User: How can an antibody grip a surface where greasy side chains lie among charged ones that are costly to strip of water? The target is a toxin from Aquificota.

Target: MVFTWDTDKNQKLKNSEDRNFKGFEDVILAILEDRLLDILENKNYPNQVILVVEIEDYIYAVPTILSIEEYEEGKTIFAEFKTLYPSRKLSKMYKGGKKNE

Starting Fv: VH: EVQLVESGGGLVKPGGSLKLSCAASGFTFSKKRMSWVRQSPEKRLEWVAEVKWDGSAKYYPDTLTGRFTISRDNAKNTLYLEMTSLRSEDTAMYYCASLSLHSSYWGQGTLVTVSA VL: DIVMTQSPSSLAVSVGEKVTMSCRSSQSDGNSLILLLLLAWFQQKPGQSPKMLIYWGFIRASGVPDRFTGSGSGTDFTLTISSVQAEDLAVYYCKQSGQGITFGGGTKLEIK

Computed backbone of the complex, before any changes:
């Protein structure tokens, strides 16, 4: 998987208390640590998905443009992270009990 | 080397109870979601339960809710499945597993036979 | 409930032949890319536990030979073995990981 993002956006996120000072590097680390919990449809932007990740004690939504492209010797996933935010709704779905009872 | 070793399977009568254990080694157990998956005599695989790495969330299919309880002890690197009100259709090989969207670890399974 | 339907239920081929097997999701209202990325393929050799072969629909797990290829569109997914080897004798399962976890019924591959 190849990751990209807007550098200015990432810097703003890392300086934001509302985002617990998390940036896209934290999303990559979460994915590498098996903390990518789900991939959801983005109702507001049909060309995007929402990556559901846990970073420390919080569940984050990460709106992302995903594409599958030929890269070197095969297909790979290109992931452009758009933003990230902690989500109370997703926390209820993934912290308080059953994912799909 | 990752190892998951199940134990506690056996023969039990319908309506009985059984508690399975799974000893984990070779990875950081407390960082992984853990699951039980069973395989019927017809070789059908069915996810049975999952517990979050810290034990704070537990998941079950609707058909098994109320009869099975998953738990973990991170100090002992051990996963558990408590099964009650067992029925003949619960006869299966029960696997301890860690399933994520991009990796899996599986034990060798422990056989549970529910028969009169 | 999401049902994953695999076909054929079994097949037998000679070493070197190409094998294609399919998996279909009952979830018709899902985003095609998301359905693909929540799909994995497992291989279970005789007497062994399952092993992840393909994840995120088409990415090979570590140590999996490049003769194994996953693909899919909509609710239809395919595992292809470009040139079957004797060690590929196994049952192959697809798994979806959306709302809940569901395995397909399996495709048994035999080597003539």
């Amino acid at each position: 998987m190849v990751f990209t993002w807007d550098t200015d956006k990432n810097q703003k996120l890392k300086n934001s208390e509302d985002r617990n000072f998390k940036g896209f590097e934290d999303v990559i680390l979460a994915i590498l640590e098996d903390r990518l919990l789900d991939i959801l449809e983005n109702k507001n932007y049909p060309n995007q998905v929402i990556l559901v990740v846990e970073i420390e004690d919080y569940i984050y939504a990460v709106p992302t443009i995903l594409s599958i492209e030929e890269y070197e010797e095969g297909k790979t996933i290109f992931a452009e992270f758009k933003t990230l935010y902690p989500s109370r709704k997703l926390s209820k779905m993934y912290k308080g009990g059953k994912k799909n009872e | 080397e990752v190892q998951l070793v199940e134990s506690g399977g056996g023969l039990v009568k319908p309506g009985g109870s059984l508690k399975l254990s799974c000893a984990a080694s070779g990875f950081t157990f407390s960082k992984k979601r853990m699951s039980w998956v069973r395989q019927s005599p017809e070789k059908r695989l069915e996810w049975v339960a999952e517990v979050k790495w810290d034990g704070s969330a537990k998941y079950y299919p609707d058909t098994l809710t109320g009869r099975f309880t998953i738990s973990r002890d991170n100090a002992k690197n051990t996963l558990y499945l408590e099964m009650t009100s067992l029925r003949s259709e619960d006869t299966a090989m029960y696997y301890c597993a860690s399933l994520s969207l991009h990796s899996s670890y599986w034990g060798q399974g422990t056989l549970v036979t529910v028969s009169a | 409930d999401i049902v994953m339907t695999q076909s054929p239920s079994s097949l037998a081929v000679s070493v070197g032949e190409k094998v294609t097997m399919s998996c279909r999701s009952s979830q018709s209202d899902g985003n095609s890319l998301i359905l693909l990325l929540l799909l994995a393929w497992f291989q279970q050799k005789p007497g062994q536990s399952p092993k992840m072969l393909i994840y995120w629909g088409f990415i090979r797990a570590s140590g999996v030979p490049d003769r194994f290829t996953g693909s899919g569109s909509g609710t239809d997914f395919t595992l292809t073995i470009s040139s079957v080897q004797a060690e590929d004798l196994a049952v192959y399962y697809c798994k979806q990981s959306g709302q809940g976890i569901t395995f397909g019924g399996g495709t048994k591959l035999e080597i003539k």

Advisor: It has to cover hydrocarbon while leaving polar groups solvated or paired. All structures and binding effects here come from evaluating modelled interfaces, not from measurement. Numbering is sequential along each chain; antibody residues carry VH or VL, and unlabelled residues are the toxin's.

User: What do VH S56T and VL L36H do?

Advisor: The serine grazes K95 and the leucine grazes I68. Computed binding goes down. Threonine brushes G96 and G97, while histidine finds no steady partner; such marginal contacts leave the cause unclear.

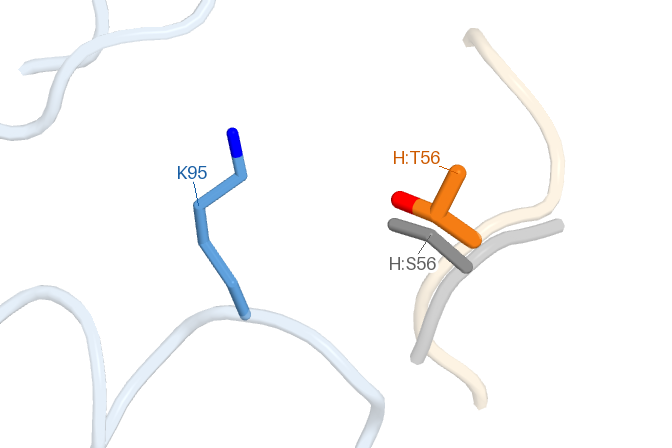
VH S56T near K95, with the old side chain gray, the new orange and target residues blue. Throughout, dashed lines are the polar contacts of just the one model drawn; a bond that most other predictions lack is treated as absent in the text.

User: And VH S56P, VH L101V and VL L37I?

Advisor: VH S56 grazes K95, VH L101 rests on L36, and VL L37 covers I39 and I77. Predicted binding is about level, so the incumbent, our best design so far, stays. Both aliphatic replacements keep their partners; added packing may offset a lost salt bridge between VH K52 and E54.

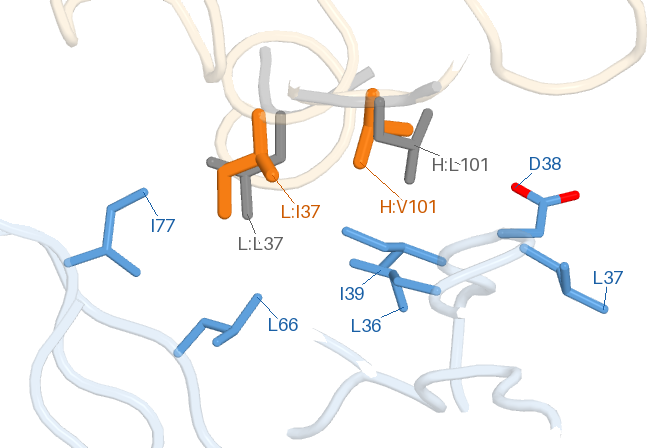
VL L37I and VH L101V with L36, I39, L66 and I77.

User: What about VL L36A with VL F58R?

Advisor: The leucine grazes I68; the phenylalanine lies against I68, K75, T76 and I77. The modelled interface deteriorates sharply. Alanine has no steady contact and arginine keeps only I68 and K75, suggesting that lost hydrophobic cover matters.

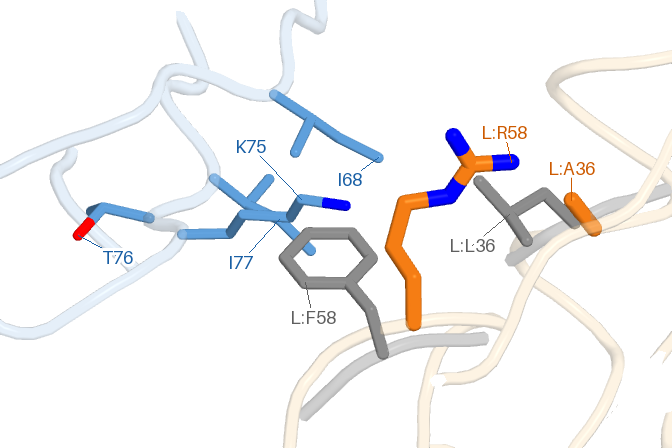
VL F58R and VL L36A with I68, K75 and I77.

User: Suppose that ring stays aromatic, with VL F58Y plus VH K31R?

Advisor: The lysine skims E33 and R35. This pair is predicted to weaken binding. Arginine makes a backbone hydrogen bond to R35, but tyrosine merely brushes K75, so lost ring packing is a possible cause.

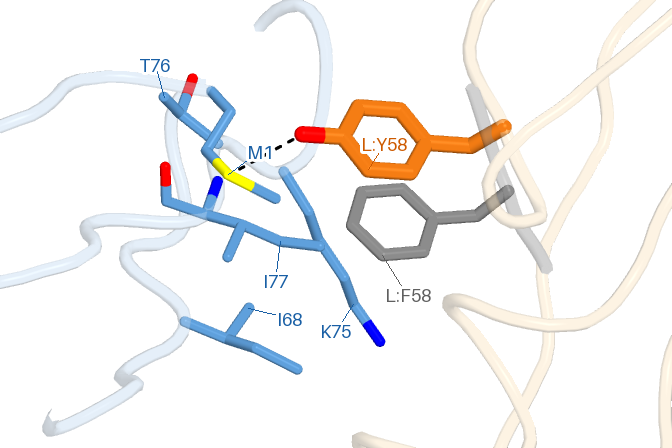
VL F58Y near I68, K75 and I77.

User: And VL F58Y with VL L33V?

Advisor: The leucine spans L66 and I68, sharing the latter with the phenylalanine. Computed binding goes down steeply. Here tyrosine keeps the packing and hydrogen-bonds to the T76 and I77 backbone, while valine loses I68. The shorter side chain may contribute.

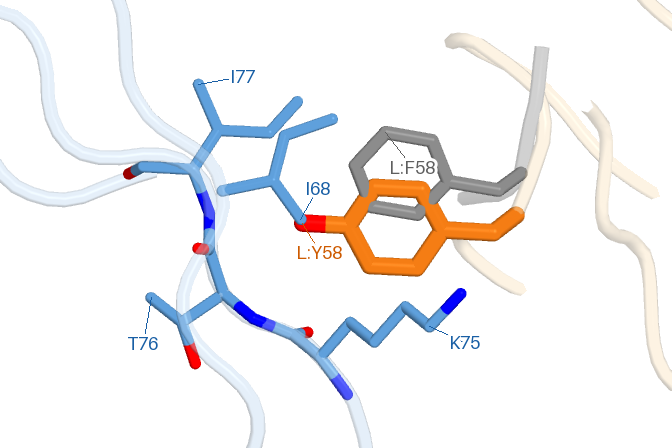
VL F58Y beside I68, T76 and I77.

User: What does VL D29L do alone?

Advisor: The aspartate has no steady target contact. The mutation is predicted to improve binding and is carried forward. Leucine only brushes E41, so the benefit may come from removing a negative charge near that glutamate.

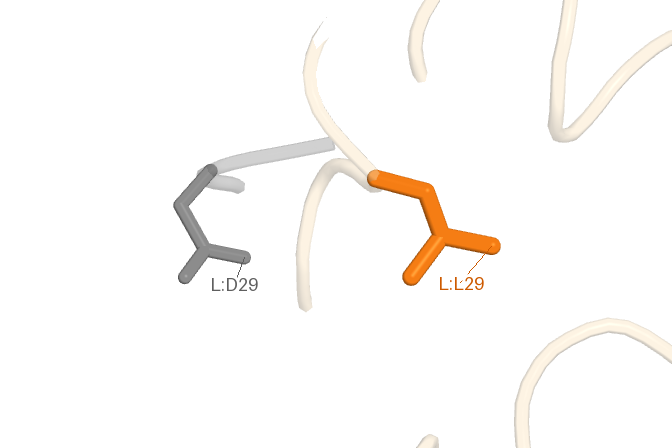
VL D29L, with the old binder laid onto the new pose.

User: Next, VL I34T and VL L38R?

Advisor: The isoleucine contacts I39, L40, E41 and V49; the leucine contacts I39. The predicted effect is negative. Arginine forms a salt bridge with D38 and bonds to the I39 backbone, but threonine loses V49 and the pose shifts. The polar gains apparently cannot repay the disturbed packing.

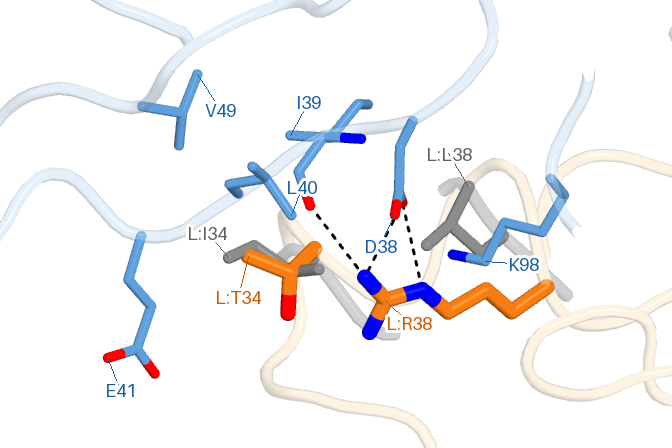
VL I34T and VL L38R with D38, I39 and V49.

User: How about VH Y59E, VH L99F and VL L38A?

Advisor: VH Y59 rests on G97 and K98, VH L99 has no steady partner, and VL L38 covers I39. These are predicted to impair binding greatly. No replacement holds a target contact and the pose moves, plausibly because two supports vanish together.

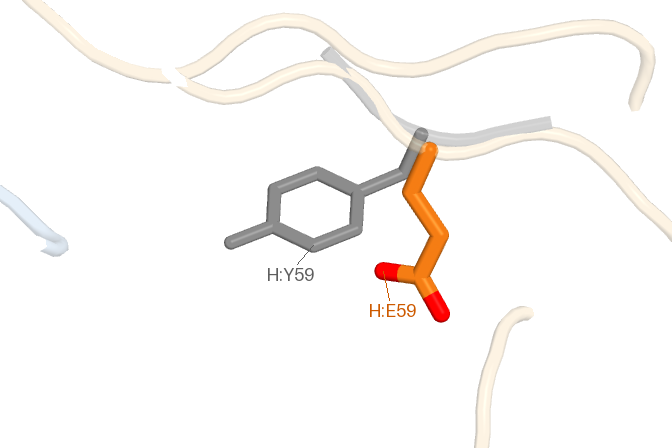
VH Y59E, with the old binder laid onto the new pose.

User: What follows from VH K52V and VL G30S?

Advisor: The lysine forms a salt bridge with E54; the glycine skims E41. The modelled interface improves, making this the incumbent. Valine nestles against Y94 and K95, and serine hydrogen-bonds to E41 through backbone and side chain. VH S100 and VH S103 also gain bonds to D34. Together these seem to outweigh lost salt bridges to E54 and D34.

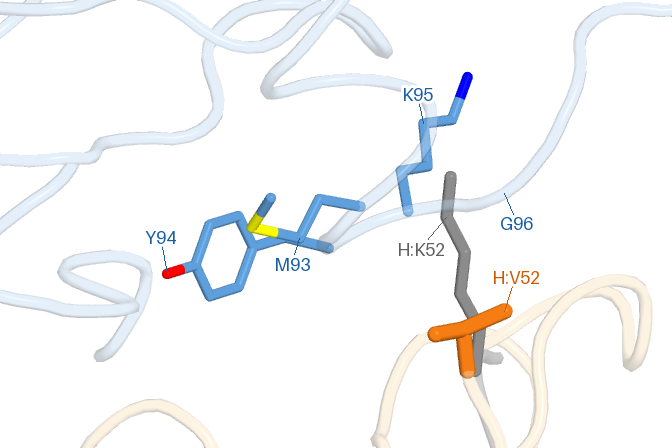
VH K52V near Y94 and K95, with the old binder laid onto the new pose.

User: And VH R33Y, VH A57G and VH S100G?

Advisor: The arginine grazes L37 and Y94, the alanine grazes K92, and the serine hydrogen-bonds to D34. Computed binding goes up, and all three are kept. Tyrosine covers L37 and bonds to the Y94 backbone. The glycines touch little but may let the loops settle, as hydrogen bonds appear from VH W53 to D57, VH S56 to K95 and VH L101 to D34.

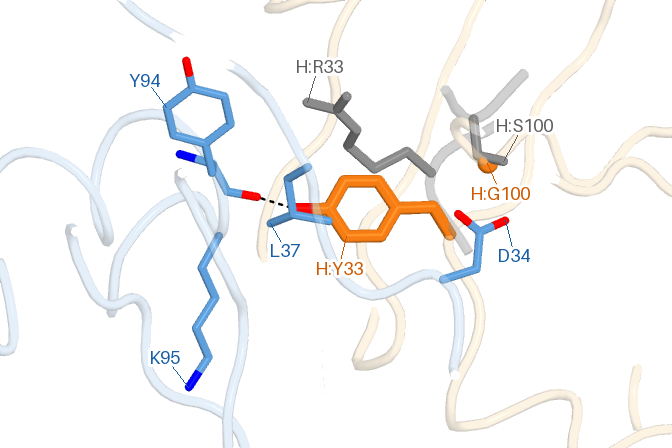
VH R33Y and VH S100G with D34, L37 and Y94.

User: What about VH Y33F with VH S103D?

Advisor: That tyrosine holds L37 and Y94; the serine bonds to D34 through backbone and hydroxyl. The predicted effect is strongly negative. Phenylalanine loses the Y94 bond, and aspartate keeps only the backbone bond, probably placing like charges together at D34.

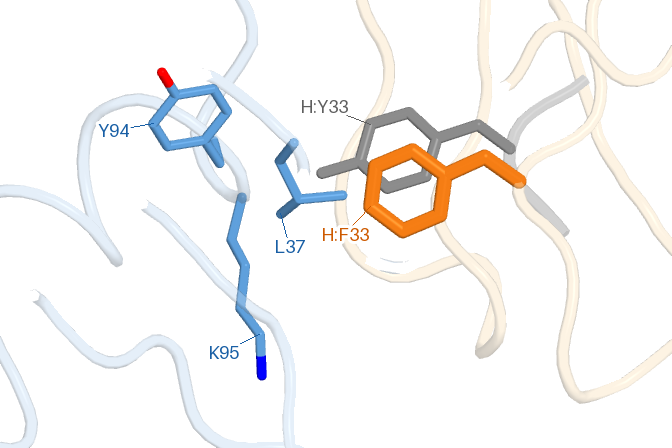
VH Y33F beside L37 and Y94.

User: And VH H102R with VL Q99R?

Advisor: The histidine bonds to I31 and D34; the glutamine contacts D38 and Y94. Computed binding is essentially unchanged, and neither is kept. The arginines preserve those partners while adding L32 and M93, respectively. Bonds made by the antibody's backbone probably tolerate such swaps.

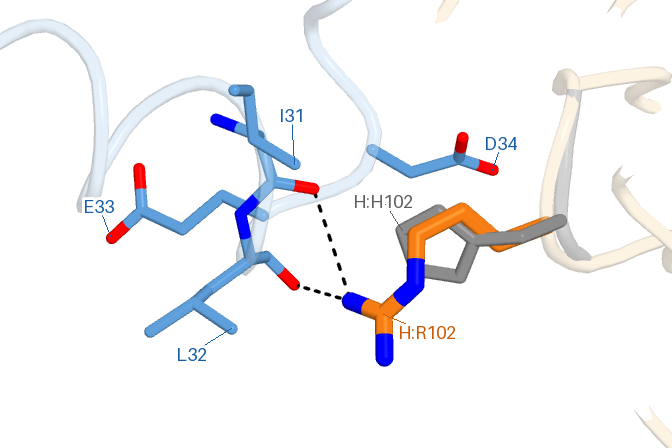
VH H102R with I31, L32 and D34.

User: What if VH Y33F comes with VH H102K and VL L29S?

Advisor: The tyrosine holds L37 and Y94, the histidine I31 and D34, and the leucine E41. Predicted binding holds steady, as does the incumbent. Phenylalanine leans on Y94, lysine bonds to L32 and D34, and serine bonds to E41. The tyrosine hydroxyl looks dispensable here, casting suspicion on VH S103D earlier.

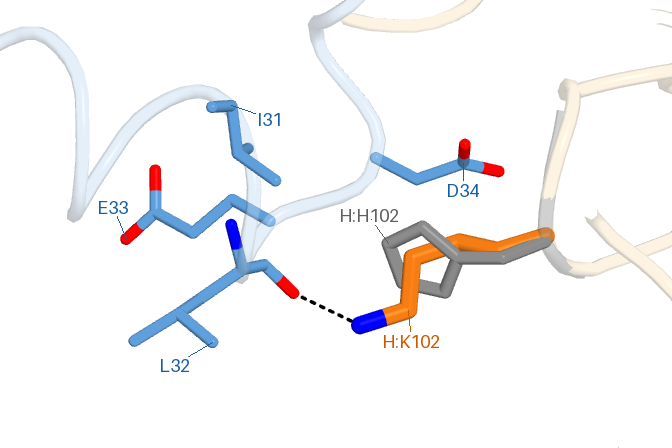
VH H102K with I31, L32 and D34.

User: How do VH S103A, VL F58Y and VL G98E fare?

Advisor: The serine bonds to D34, the phenylalanine covers I68, K75 and I77, and the glycine skims L37 and D38. This step is predicted to weaken binding severely. The antibody cannot be placed reliably, so contacts offer no explanation.

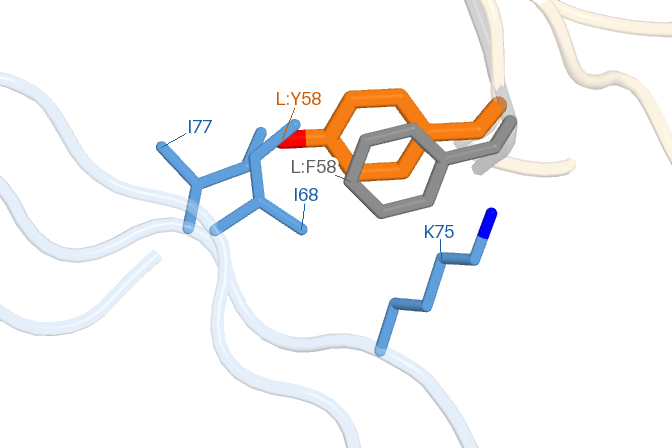
VL F58Y near I68, K75 and I77, with the variant laid onto the earlier pose.

User: And VH K32R with VH H102R?

Advisor: The lysine brushes E33; the histidine holds I31 and D34. The predicted effect is neutral, leaving the incumbent in place. VH R32 merely grazes D34, while VH R102 engages L32 and retains D34, again suggesting a tolerant position.

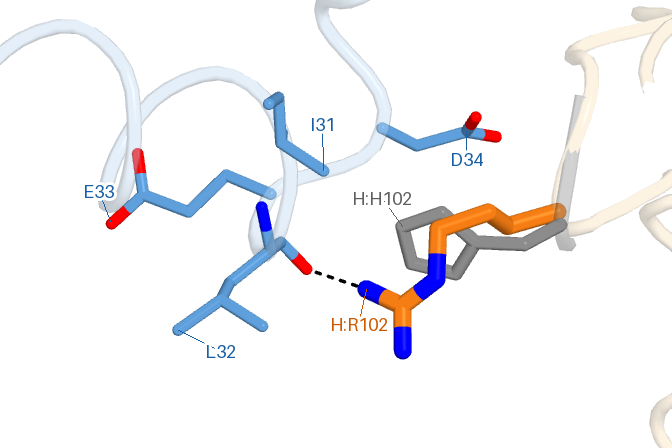
VH H102R beside L32, E33 and D34.

User: What of VL L37F and VL Q99N?

Advisor: The leucine covers I39 and I77; the glutamine holds D38 and Y94. The modelled interface deteriorates. Phenylalanine trades I39 for L66 and I68, and the shorter asparagine only skims D38. Either loss could be responsible.

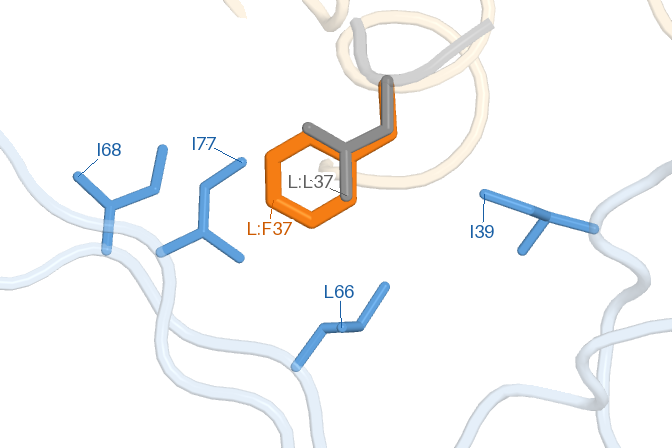
VL L37F among I39, L66, I68 and I77.

User: And VH Y59R, VL L33P and VL G98E?

Advisor: The tyrosine now bonds to the M93 backbone, the leucine spans L66 and I68, and the glycine skims L37 and D38. Computed binding goes far down. Arginine approaches the like-charged K99, proline loses L66, and glutamate only brushes N100. Repulsion and lost packing may both contribute.

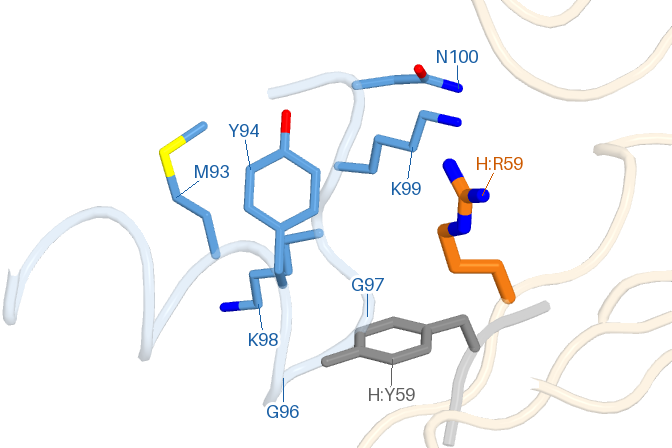
VH Y59R near M93, G97 and K99.

User: What about VH Y33F, VH L101I and VL L33H?

Advisor: VH Y33 holds L37 and Y94, VH L101 holds D34 and L36, and VL L33 spans L66 and I68. The step is predicted to impair binding substantially. Phenylalanine meets Y94 and isoleucine lies along L36 to D38, but backbone bonds to D34 are lost. Histidine keeps both partners and bonds to the L66 backbone, yet may be too polar there.

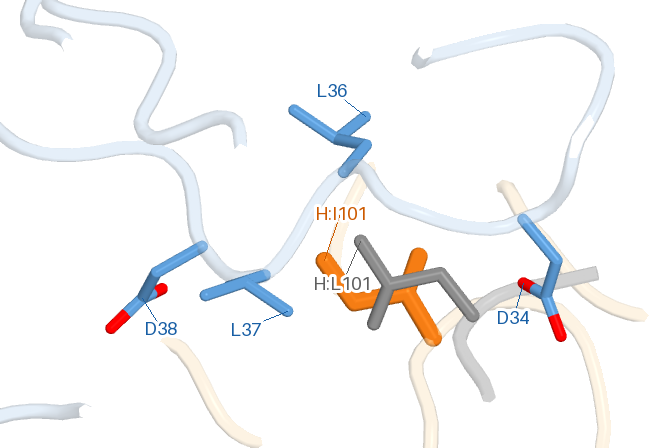
VH L101I with D34, L36, L37 and D38.

User: Which design is best overall, and what does this target want?

Advisor: The best combines VL D29L, VL G30S, VH R33Y, VH K52V, VH A57G and VH S100G. Its interface is confidently modelled, with predicted binding far above the start.

Final Fv: VH: EVQLVESGGGLVKPGGSLKLSCAASGFTFSKKYMSWVRQSPEKRLEWVAEVVWDGSGKYYPDTLTGRFTISRDNAKNTLYLEMTSLRSEDTAMYYCASLGLHSSYWGQGTLVTVSA VL: DIVMTQSPSSLAVSVGEKVTMSCRSSQSLSNSLILLLLLAWFQQKPGQSPKMLIYWGFIRASGVPDRFTGSGSGTDFTLTISSVQAEDLAVYYCKQSGQGITFGGGTKLEIK

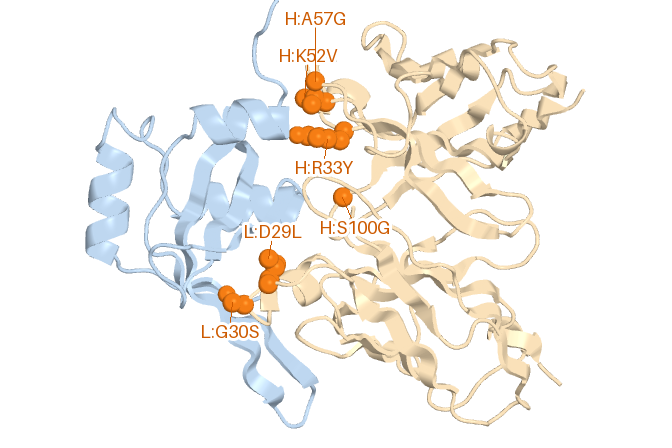
The final complex, target pale blue and binder pale orange, with mutated side chains as orange spheres.

The predictions favor hydrophobic cover over the toxin's strands: VL L33 on L66 and I68; VL I34, VL L37 and VL L38 around I39; and aromatic VL W56 and VL F58 on I77. At the acidic residues they favor neutral hydrogen-bond donors: VL S30 for E41, VH W53 for D57, and VH S103 with the neighboring backbone for D34. An aromatic at VH 33, valine at VH 52 and tyrosine at VH 59 suit the region around Y94, while VH 102 accepts histidine, arginine or lysine.

Since most mutations come in groups, individual roles remain inferences. Still, the predictions favor avoiding shorter or more polar residues in the VL hydrophobic patch, acids near D34 or E41, glutamate at VL 98, and positive charge beside K99.